# Shaping a nanobody against a Desulfobacterales protein

Our target is a Replication protein A C-terminal domain-containing protein from Desulfobacterales, or possibly just one domain of it.

Target sequence: MARKATQISMDAAFKQILKDQGFLTKKDLDKLNAKIDRLEKAVKKAATAKAAATAQKRAVKGTGLRRTSATSTVLEAVQRSKKGVTFAALQKKTGFEEKKLRNIIFRLHKLGQLERVGRGVYVAVK

Starting nanobody: DVQLQASGGGSVQAGGSLRLSCVASQNIDGDWWAGWYRQVPGSQRERVALIEGDNTAYAGSVEGRFTISRDNAKNSIYLQMNNLKPEDSAVYYCRADWDGVYWGQGTQVTVSS

This is the structural model for those sequences.
């Protein structure tokens, strides 16, 4: 029996996919990822076309370079460490400029995904 | 050991304003994270505002009405609360994250309808 068909339909569908995994999980996930990727590209294309056209020097064609958000990249780097990661280590691992990296760290903290455990030392929550 | 002293609470009528202050007992450089939280009896503390460097964030229920700021020379964090509503009534706590997590003692805000 569906609860509140209008408000929780996306929640209910997501939970059903997680429970039934194997039928539509991969297909639905691919569709969602594609939509997210298109939206991110559109937003980033507009923003980065202005600035990144001049910063072509950072266009690194890496085999592992994905279209995932910079936020995910930083979160994964922090998640790999039990003791926490310093700001300098994150900067070295990601190559992000100081201002960009500080904004990403703030976003992760705002979302409850990252905490500070020492001066300039961050750990993942959960 | 860092101590945080919160002040500026009080009683106001709906639509009024208050400014909370939180003073740290020692110099903390500009890298420290700060925020304001609030708690109604029987509920968990909820985050109201964050400040880290130039970045600020707010709970949706207070965005546009509250402003967090910091004065590093005074080791102080402020919360300007405008257009207060009865549902803003709570004990407000400041928090600082530096080499550990530190909490202020809280200051009561009461908004009458």
């Amino acid at each position: 029996m569906a609860r509140k068909a209008t408000q929780i339909s996306m929640d209910a569908a997501f939970k059903q996919i997680l429970k039934d995994q194997g039928f539509l999980t991969k297909k639905d996930l691919d569709k969602l990822n594609a939509k997210i990727d298109r939206l991110e590209k559109a937003v980033k294309k507009a923003a980065t076309a202005k600035a990144a056209a001049t910063a072509q020097k950072r266009a690194v064609k890496g085999t592992g370079l994905r279209r995932t958000s910079a936020t995910s990249t930083v979160l994964e780097a922090v998640q790999r460490s039990k003791k926490g990661v310093t700001f300098a280590a994150l900067q070295k691992k990601t190559g992000f400029e100081e201002k960009k990296l500080r904004n990403i760290i703030f976003r992760l903290h705002k979302l409850g995904q990252l905490e500070r455990v020492g001066r300039g030392v961050y750990v993942a929550v959960k | 050991d860092v101590q945080l002293q919160a002040s500026g609470g009080g009683s106001v009528q709906a639509g009024g304003s208050l400014r909370l202050s939180c003073v740290a007992s020692q110099n903390i450089d500009g890298d420290w994270w700060a925020g304001w939280y609030r708690q109604v009896p029987g509920s968990q503390r909820e985050r109201v505002a964050l400040i880290e460097g130039d970045n600020t964030a707010y709970a949706g229920s207070v965005e546009g009405r509250f402003t967090i700021s910091r004065d590093n020379a005074k080791n102080s964090i402020y919360l300007q609360m405008n257009n207060l509503k009865p549902e803003d009534s709570a004990v407000y706590y400041c928090r600082a994250d530096w080499d550990g997590v530190y909490w202020g003692q809280g200051t009561q805000v009461t908004v009458s309808s």

The site spans a helical stretch of the target from Lys99 to Lys110, and the strands and loop from Leu114 to Tyr122. The nanobody meets it with all three CDR loops and framework Arg47. Every structure and binding outcome we discuss comes from computation, with nothing measured.

Each design edits the parent, meaning the best binder so far, and its edits carry forward only if it improves on that parent.

## 1. N55D/A57D/W98V

Binder Asn55 and Ala57 rest on target Phe106, with Asn55 also hydrogen-bonding to Asn103 and Ala57 touching Lys110. Trp98 pairs backbones with target Arg119. If these edits are engineered in, the target is predicted to find the binder a far looser partner. No reliable complex emerges, so the contacts cannot say why.

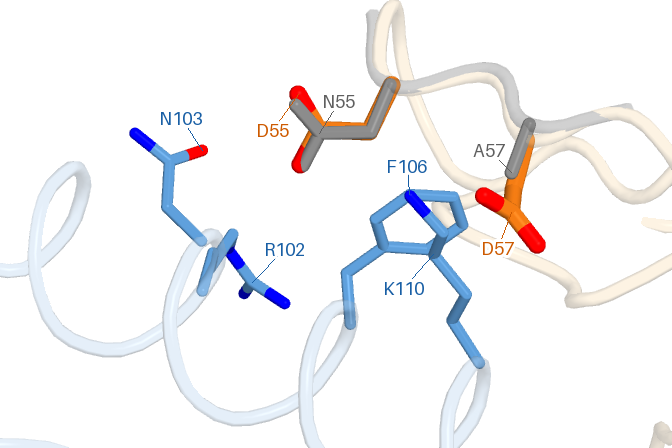
N55D/A57D near target Asn103, Phe106 and Lys110, with old side chains gray, new ones orange and target residues blue. In every panel, a dashed line is a polar contact in that particular model; the text follows the consensus of the predictions, so the two can differ.

## 2. W32P/D97T/W98Y

Trp32 grazes target Arg116, while Asp97 and Trp98 make backbone hydrogen bonds with Arg116 and Arg119, respectively. If these edits are made, binding is expected to be much poorer. The binder's placement becomes uncertain; proline may distort CDR1, but CDR3 changes too.

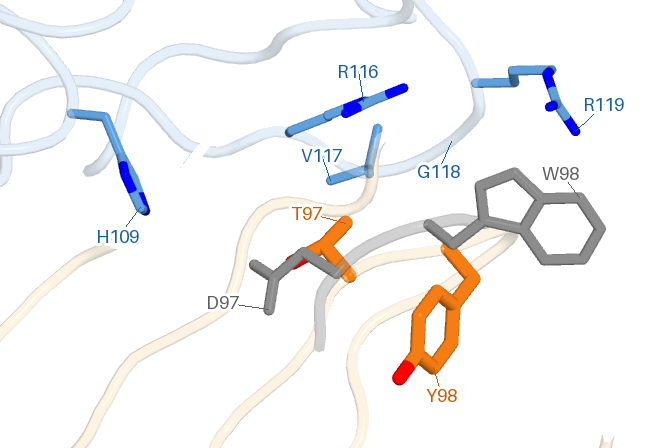
D97T/W98Y beside target His109, Arg116 and Arg119.

## 3. D31W/W33K/A57Q

Asp31 forms a salt bridge with target Arg102, Trp33 lies against Ile105, His109, Leu114, Arg116 and Tyr122, and Ala57 meets Phe106 and Lys110. The variant shows sharply reduced predicted binding. It has no convincing fit, plausibly because it loses an acid and puts lysine on a greasy patch ringed by positive charge.

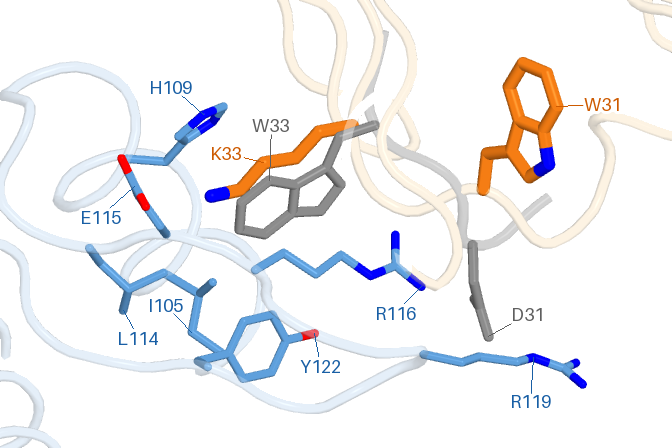
D31W/W33K among target Ile105, His109, Leu114, Arg116 and Tyr122.

## 4. D31S/L50F/N55S

Asp31 pairs with target Arg102, Leu50 touches Phe106 and His109, and Asn55 bonds to Asn103. With these edits, we expect the target to find a much looser partner. The geometry is unresolved, though lost charge pairing or crowding at position 50 could contribute.

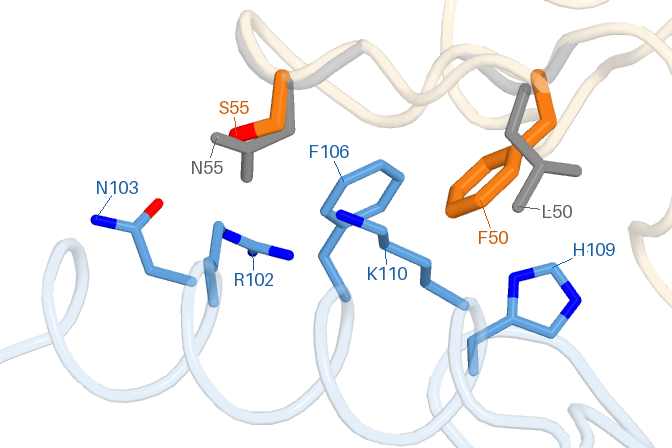
L50F/N55S near target Asn103, Phe106 and His109.

## 5. D31Q/N55L/D97T/D99F

Asp31, Asn55 and Asp97 make polar contacts with target Arg102, Asn103 and Arg116, while binder Asp99 skims target Val117 through Arg119. Once they are replaced, predicted binding is far poorer. There is no dependable structure, but stripping acids probably weakens attraction to this basic site.

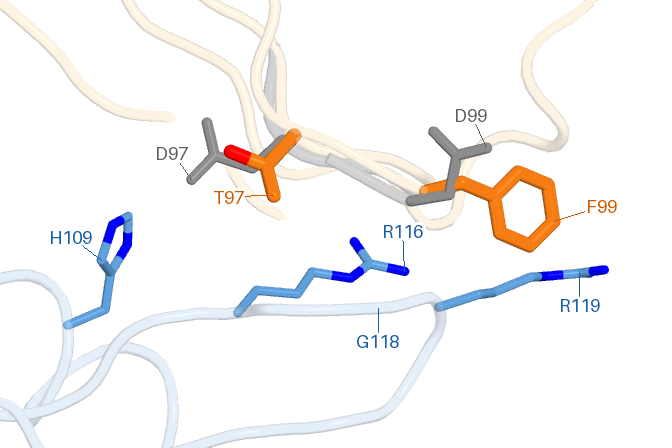
D97T/D99F near target Arg116, Gly118 and Arg119.

## 6. W33F/E52Y/G53F/G100R

Trp33 covers the patch around target Ile105, Glu52 leans on Phe106, and neither glycine has a lasting contact. This variant shows greatly improved predicted binding and becomes the parent.

The binder shifts. Phe33 keeps the tryptophan's partners and adds target Phe106. Tyr52 lies against target Arg102, Ile105 and Phe106 and hydrogen-bonds to Tyr122, while Phe53 rests on Arg102. Binder Arg100 finds no steady partner. Elsewhere, Asp31 trades its Arg102 salt bridge for a bond to the target's Gly120 backbone, and Asp97 bonds to His109. Aromatic rings probably suit this hydrophobic helix face better than glutamate and glycine, though no single edit can take the credit.

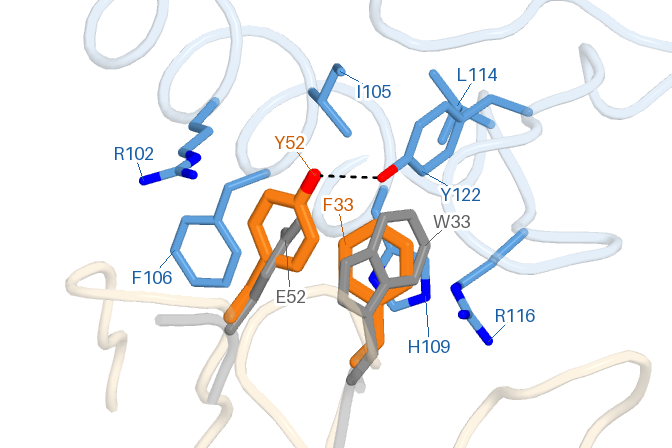
W33F/E52Y with target Arg102, Ile105, Phe106 and Tyr122.

## 7. F33Y/L50A/Y52D/N55Y

Phe33, Leu50, Tyr52 and Asn55 all touch target Phe106, and Tyr52 also bonds to Tyr122. Build in these edits, and the target is predicted to find a far looser partner. No clear binding mode remains, perhaps because alanine and aspartate remove much of the cover over Phe106.

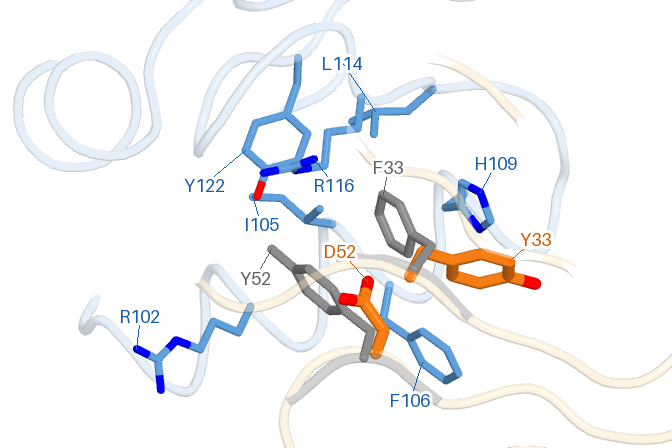
F33Y/Y52D near target Ile105, Phe106 and Tyr122.

## 8. D31S/F53L/A57S/D97N

Asp31 now holds target Arg116 and Gly120, Phe53 touches Arg102, Ala57 touches Phe106, and Asp97 bonds to His109. If these edits are made, binding is expected to be much poorer. The complex is too uncertain to read, but lost negative charge is again a suspect.

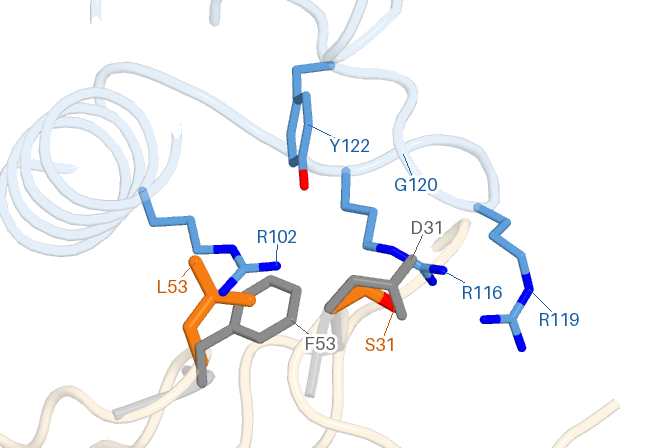
D31S/F53L near target Arg102, Arg116 and Gly120.

## 9. W32V/N55D/A57D

Trp32 brushes target Arg116, Asn55 bonds to Asn103, and both Asn55 and Ala57 contact Phe106. The variant shows improved predicted binding, and we carry it forward.

The binder repositions, with Asp55 forming a salt bridge to target Lys99 and Asp57 to Lys110, while Val32 only grazes Arg116. Matching the lysines at either end of the helical stretch is the likely benefit. The same aspartates appear in design 1, so their value seems to depend on the surrounding sequence.

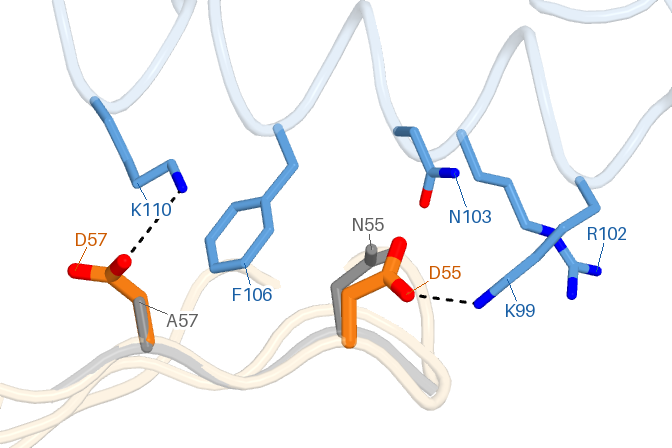
N55D/A57D with target Lys99, Phe106 and Lys110.

## 10. D29G/F33S/F53M/D57L

Asp29 and Asp57 pair with target Arg119 and Lys110, Phe33 fills the central patch, and Phe53 covers Arg102. Given these edits, the target is expected to find a much looser partner. No trustworthy arrangement appears, plausibly because central packing and outer salt bridges go together.

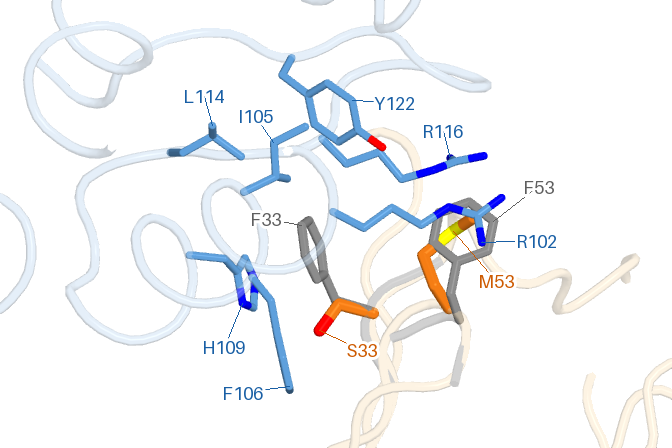
F33S/F53M near target Arg102, Ile105, Phe106 and Leu114.

## 11. I28L/T56I/D97S/W98V

Ile28 has no regular contact, Thr56 skims target Phe106, Asp97 bonds to His109, and Trp98 makes a backbone hydrogen bond with Arg116. With these edits made, predicted binding is better, giving us a new parent.

The binder shifts again. Ser97 hydrogen-bonds to target Glu115, and binder Arg95 gains a salt bridge to that same glutamate. Removing an acid near Glu115 may be what allows this. Val98 keeps the backbone bond, and target Arg116 gains a salt bridge from Asp29 and packing from Val32, although Leu50 leaves target Lys110. Leu28 and Ile56 add no contacts.

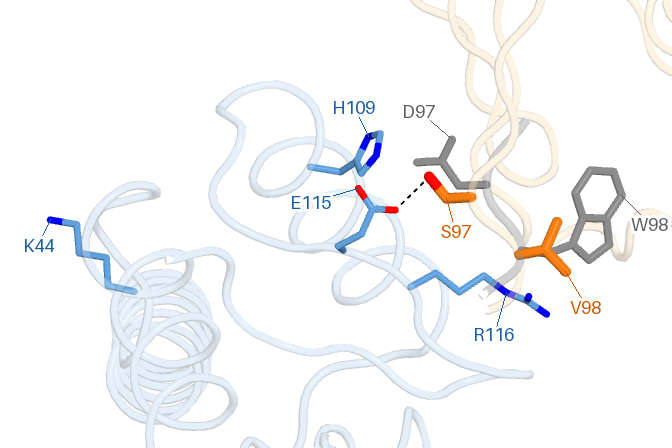
D97S/W98V beside target His109, Glu115 and Arg116.

## 12. G30D/D55K/V98I/R100G

Gly30 has no steady partner, Asp55 pairs with target Lys99, Val98 makes its backbone bond with Arg116, and binder Arg100 grazes that arginine. The variant shows essentially unchanged predicted binding, so the parent stays.

Lys55 gives up the salt bridge but lies along target Arg102, Asn103 and Phe106, hydrogen-bonding to Asn103. That may compensate for the reversed charge, as may the more negative balance at positions 30 and 100. Ile98 preserves the backbone bond.

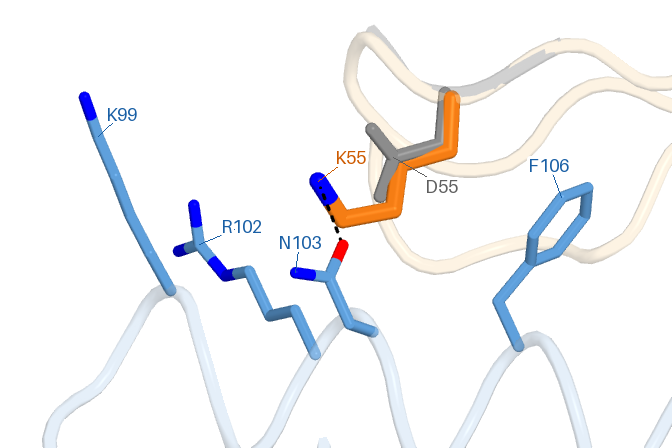
D55K near target Lys99, Arg102, Asn103 and Phe106.

## 13. V32P/D55N/V101I

Val32 rests on target Arg116, Asp55 pairs with Lys99, and binder Val101 touches Glu115. If these edits are engineered in, the target is predicted to find a looser partner.

Pro32 and Ile101 keep their packing, while Asn55 exchanges the salt bridge for a bond to target Asn103. Meanwhile, Asp29 loses its bridge to target Arg116, Asp31 its bond to Gly120, and Phe33 its contact with Phe106. Those losses suggest that proline disturbs CDR1.

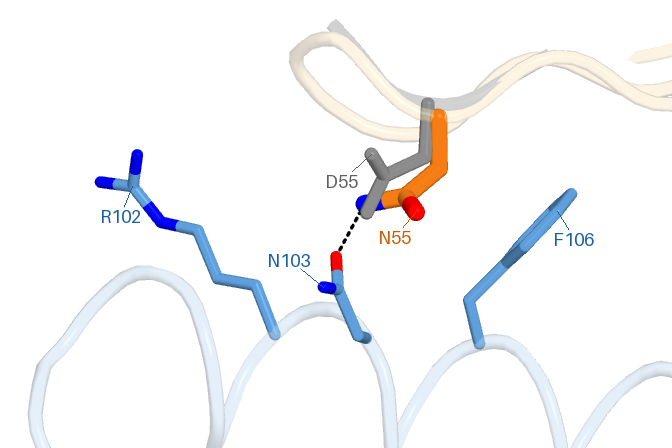
D55N near target Arg102, Asn103 and Phe106.

## 14. D29S/F33Y/D55N/S97D

Asp29 bridges target Arg116 and Arg119, Phe33 occupies the central patch, Asp55 pairs with Lys99, and Ser97 bonds to Glu115. Make these edits, and binding is expected to be far poorer.

Ser29 and Asn55 offer hydrogen bonds in place of salt bridges, and Tyr33 loses target Ile105 and Leu114, perhaps because its hydroxyl fits badly there. Asp97 gains a salt bridge to target Arg116, but binder Arg95 parts from Glu115. The losses apparently outweigh the gain.

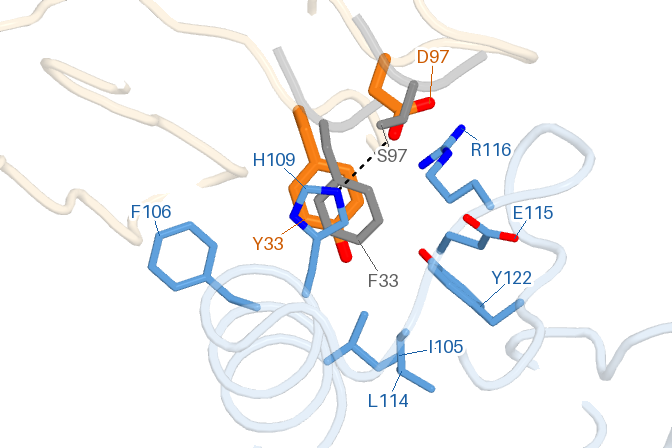
F33Y/S97D with target Ile105, Leu114, Glu115 and Arg116.

## 15. D31N/D57E/S97G

Asp31 holds target Arg116 and Gly120, Asp57 meets Phe106 and Lys110, and Ser97 bonds to Glu115. The variant shows greatly reduced predicted binding. It cannot be placed reliably, so we can only suspect the missing charge, longer acid or lost hydroxyl.

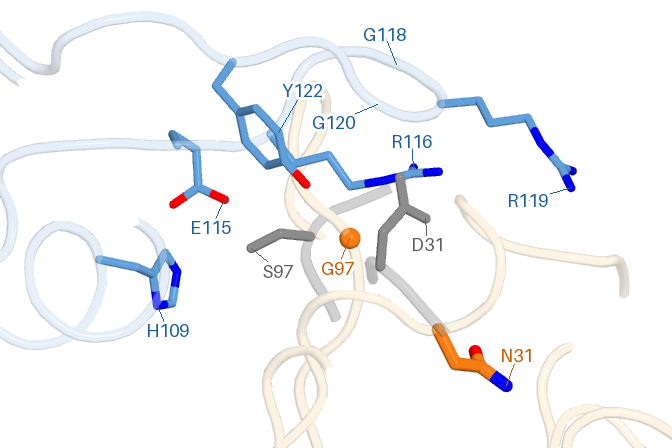
D31N/S97G near target Glu115, Arg116 and Gly120.

## 16. D29R/D54F/I56R/V101N

Asp29 pairs with target Arg116 and Arg119, and Asp54 with Lys99. Ile56 brushes target Phe106, and Val101 rests on Glu115. With these edits in place, the target is predicted to find a much looser partner.

Arg29 brings positive charge close to those target arginines, probably turning attraction into repulsion. Phe54 has no lasting contact, while Arg56 and Asn101 only skim the surface.

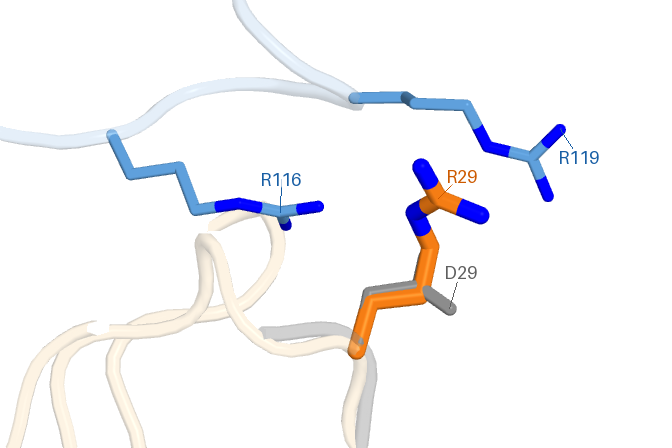
D29R beside target Arg116 and Arg119.

## 17. V32A/D55R/V98Y/R100G

Binder Val32, Val98 and, faintly, Arg100 contact target Arg116, while Asp55 pairs with Lys99. If these edits are made, predicted binding is poorer.

Arg55 lies along the helix, bonding to target Asn103 and the Lys99 backbone, and Tyr98 adds packing on Arg116 and a backbone bond with Gly118. Yet Ala32 hardly reaches target Arg116, and the salt bridge from position 55 is gone. These losses may matter together, but the contacts do not fully explain the result.

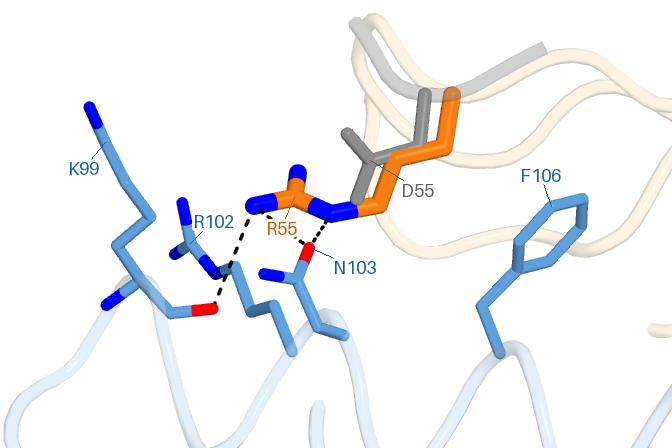
D55R near target Lys99, Arg102, Asn103 and Phe106.

## 18. F33I/F53V/R95Y/S97G

Phe33 covers the central patch, Phe53 lies on target Arg102, and Arg95 and Ser97 hold Glu115. The variant shows sharply reduced predicted binding. Its structure on the target is unsettled; smaller, branched side chains may replace the rings poorly, and the polar partners of Glu115 are removed as well.

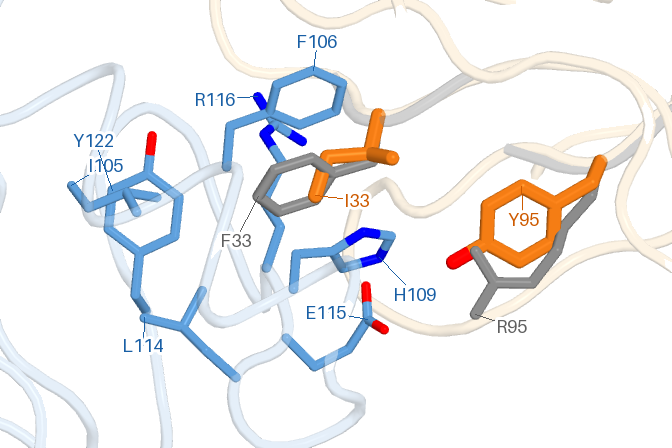
F33I/R95Y near target Ile105, Phe106, Leu114 and Glu115.

## What this target wants

The best overall is design 11, which also carries the edits of designs 6 and 9 and is predicted to bind far better than the start.

Final sequence: DVQLQASGGGSVQAGGSLRLSCVASQNLDGDVFAGWYRQVPGSQRERVALIYFDDIDYAGSVEGRFTISRDNAKNSIYLQMNNLKPEDSAVYYCRASVDRVYWGQGTQVTVSS

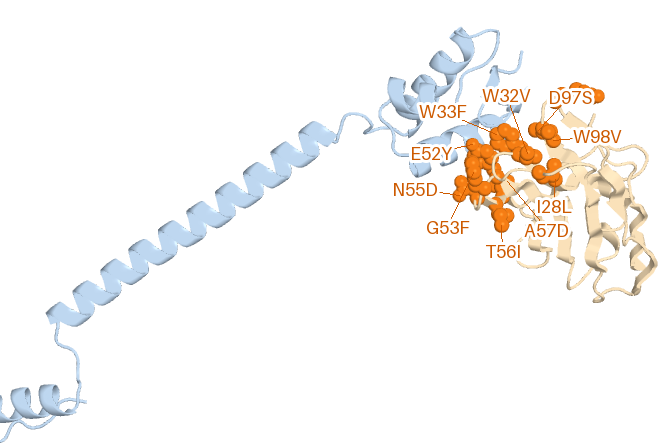
The final complex, with the target pale blue, the binder pale orange and side chains that differ from the start as orange spheres.

The predictions favor an aromatic center. Binder Phe33 and Tyr52 cover the surface around target Ile105, Phe106 and Tyr122, flanked by Leu50 on Phe106 and Phe53 on Arg102.

Around that center, they favor acids facing the target's bases: Asp29 and Asp31 toward Arg116 and the Arg119 loop, Asp54 and Asp55 toward Lys99, and Asp57 toward Lys110, whose backbone also bonds to binder Arg47. Target Glu115 calls for different partners, here Arg95, Ser97 and Val101. Binder position 98 works through a backbone bond and accepts valine or isoleucine, and position 55 tolerates lysine in at least one setting.

Because every design changes several residues, these preferences are inferences. With that caution, the predictions argue against small or polar replacements for Phe33, shrinking the rings at 52 and 53, neutralizing Asp29 or Asp31, and placing positive charge at position 29.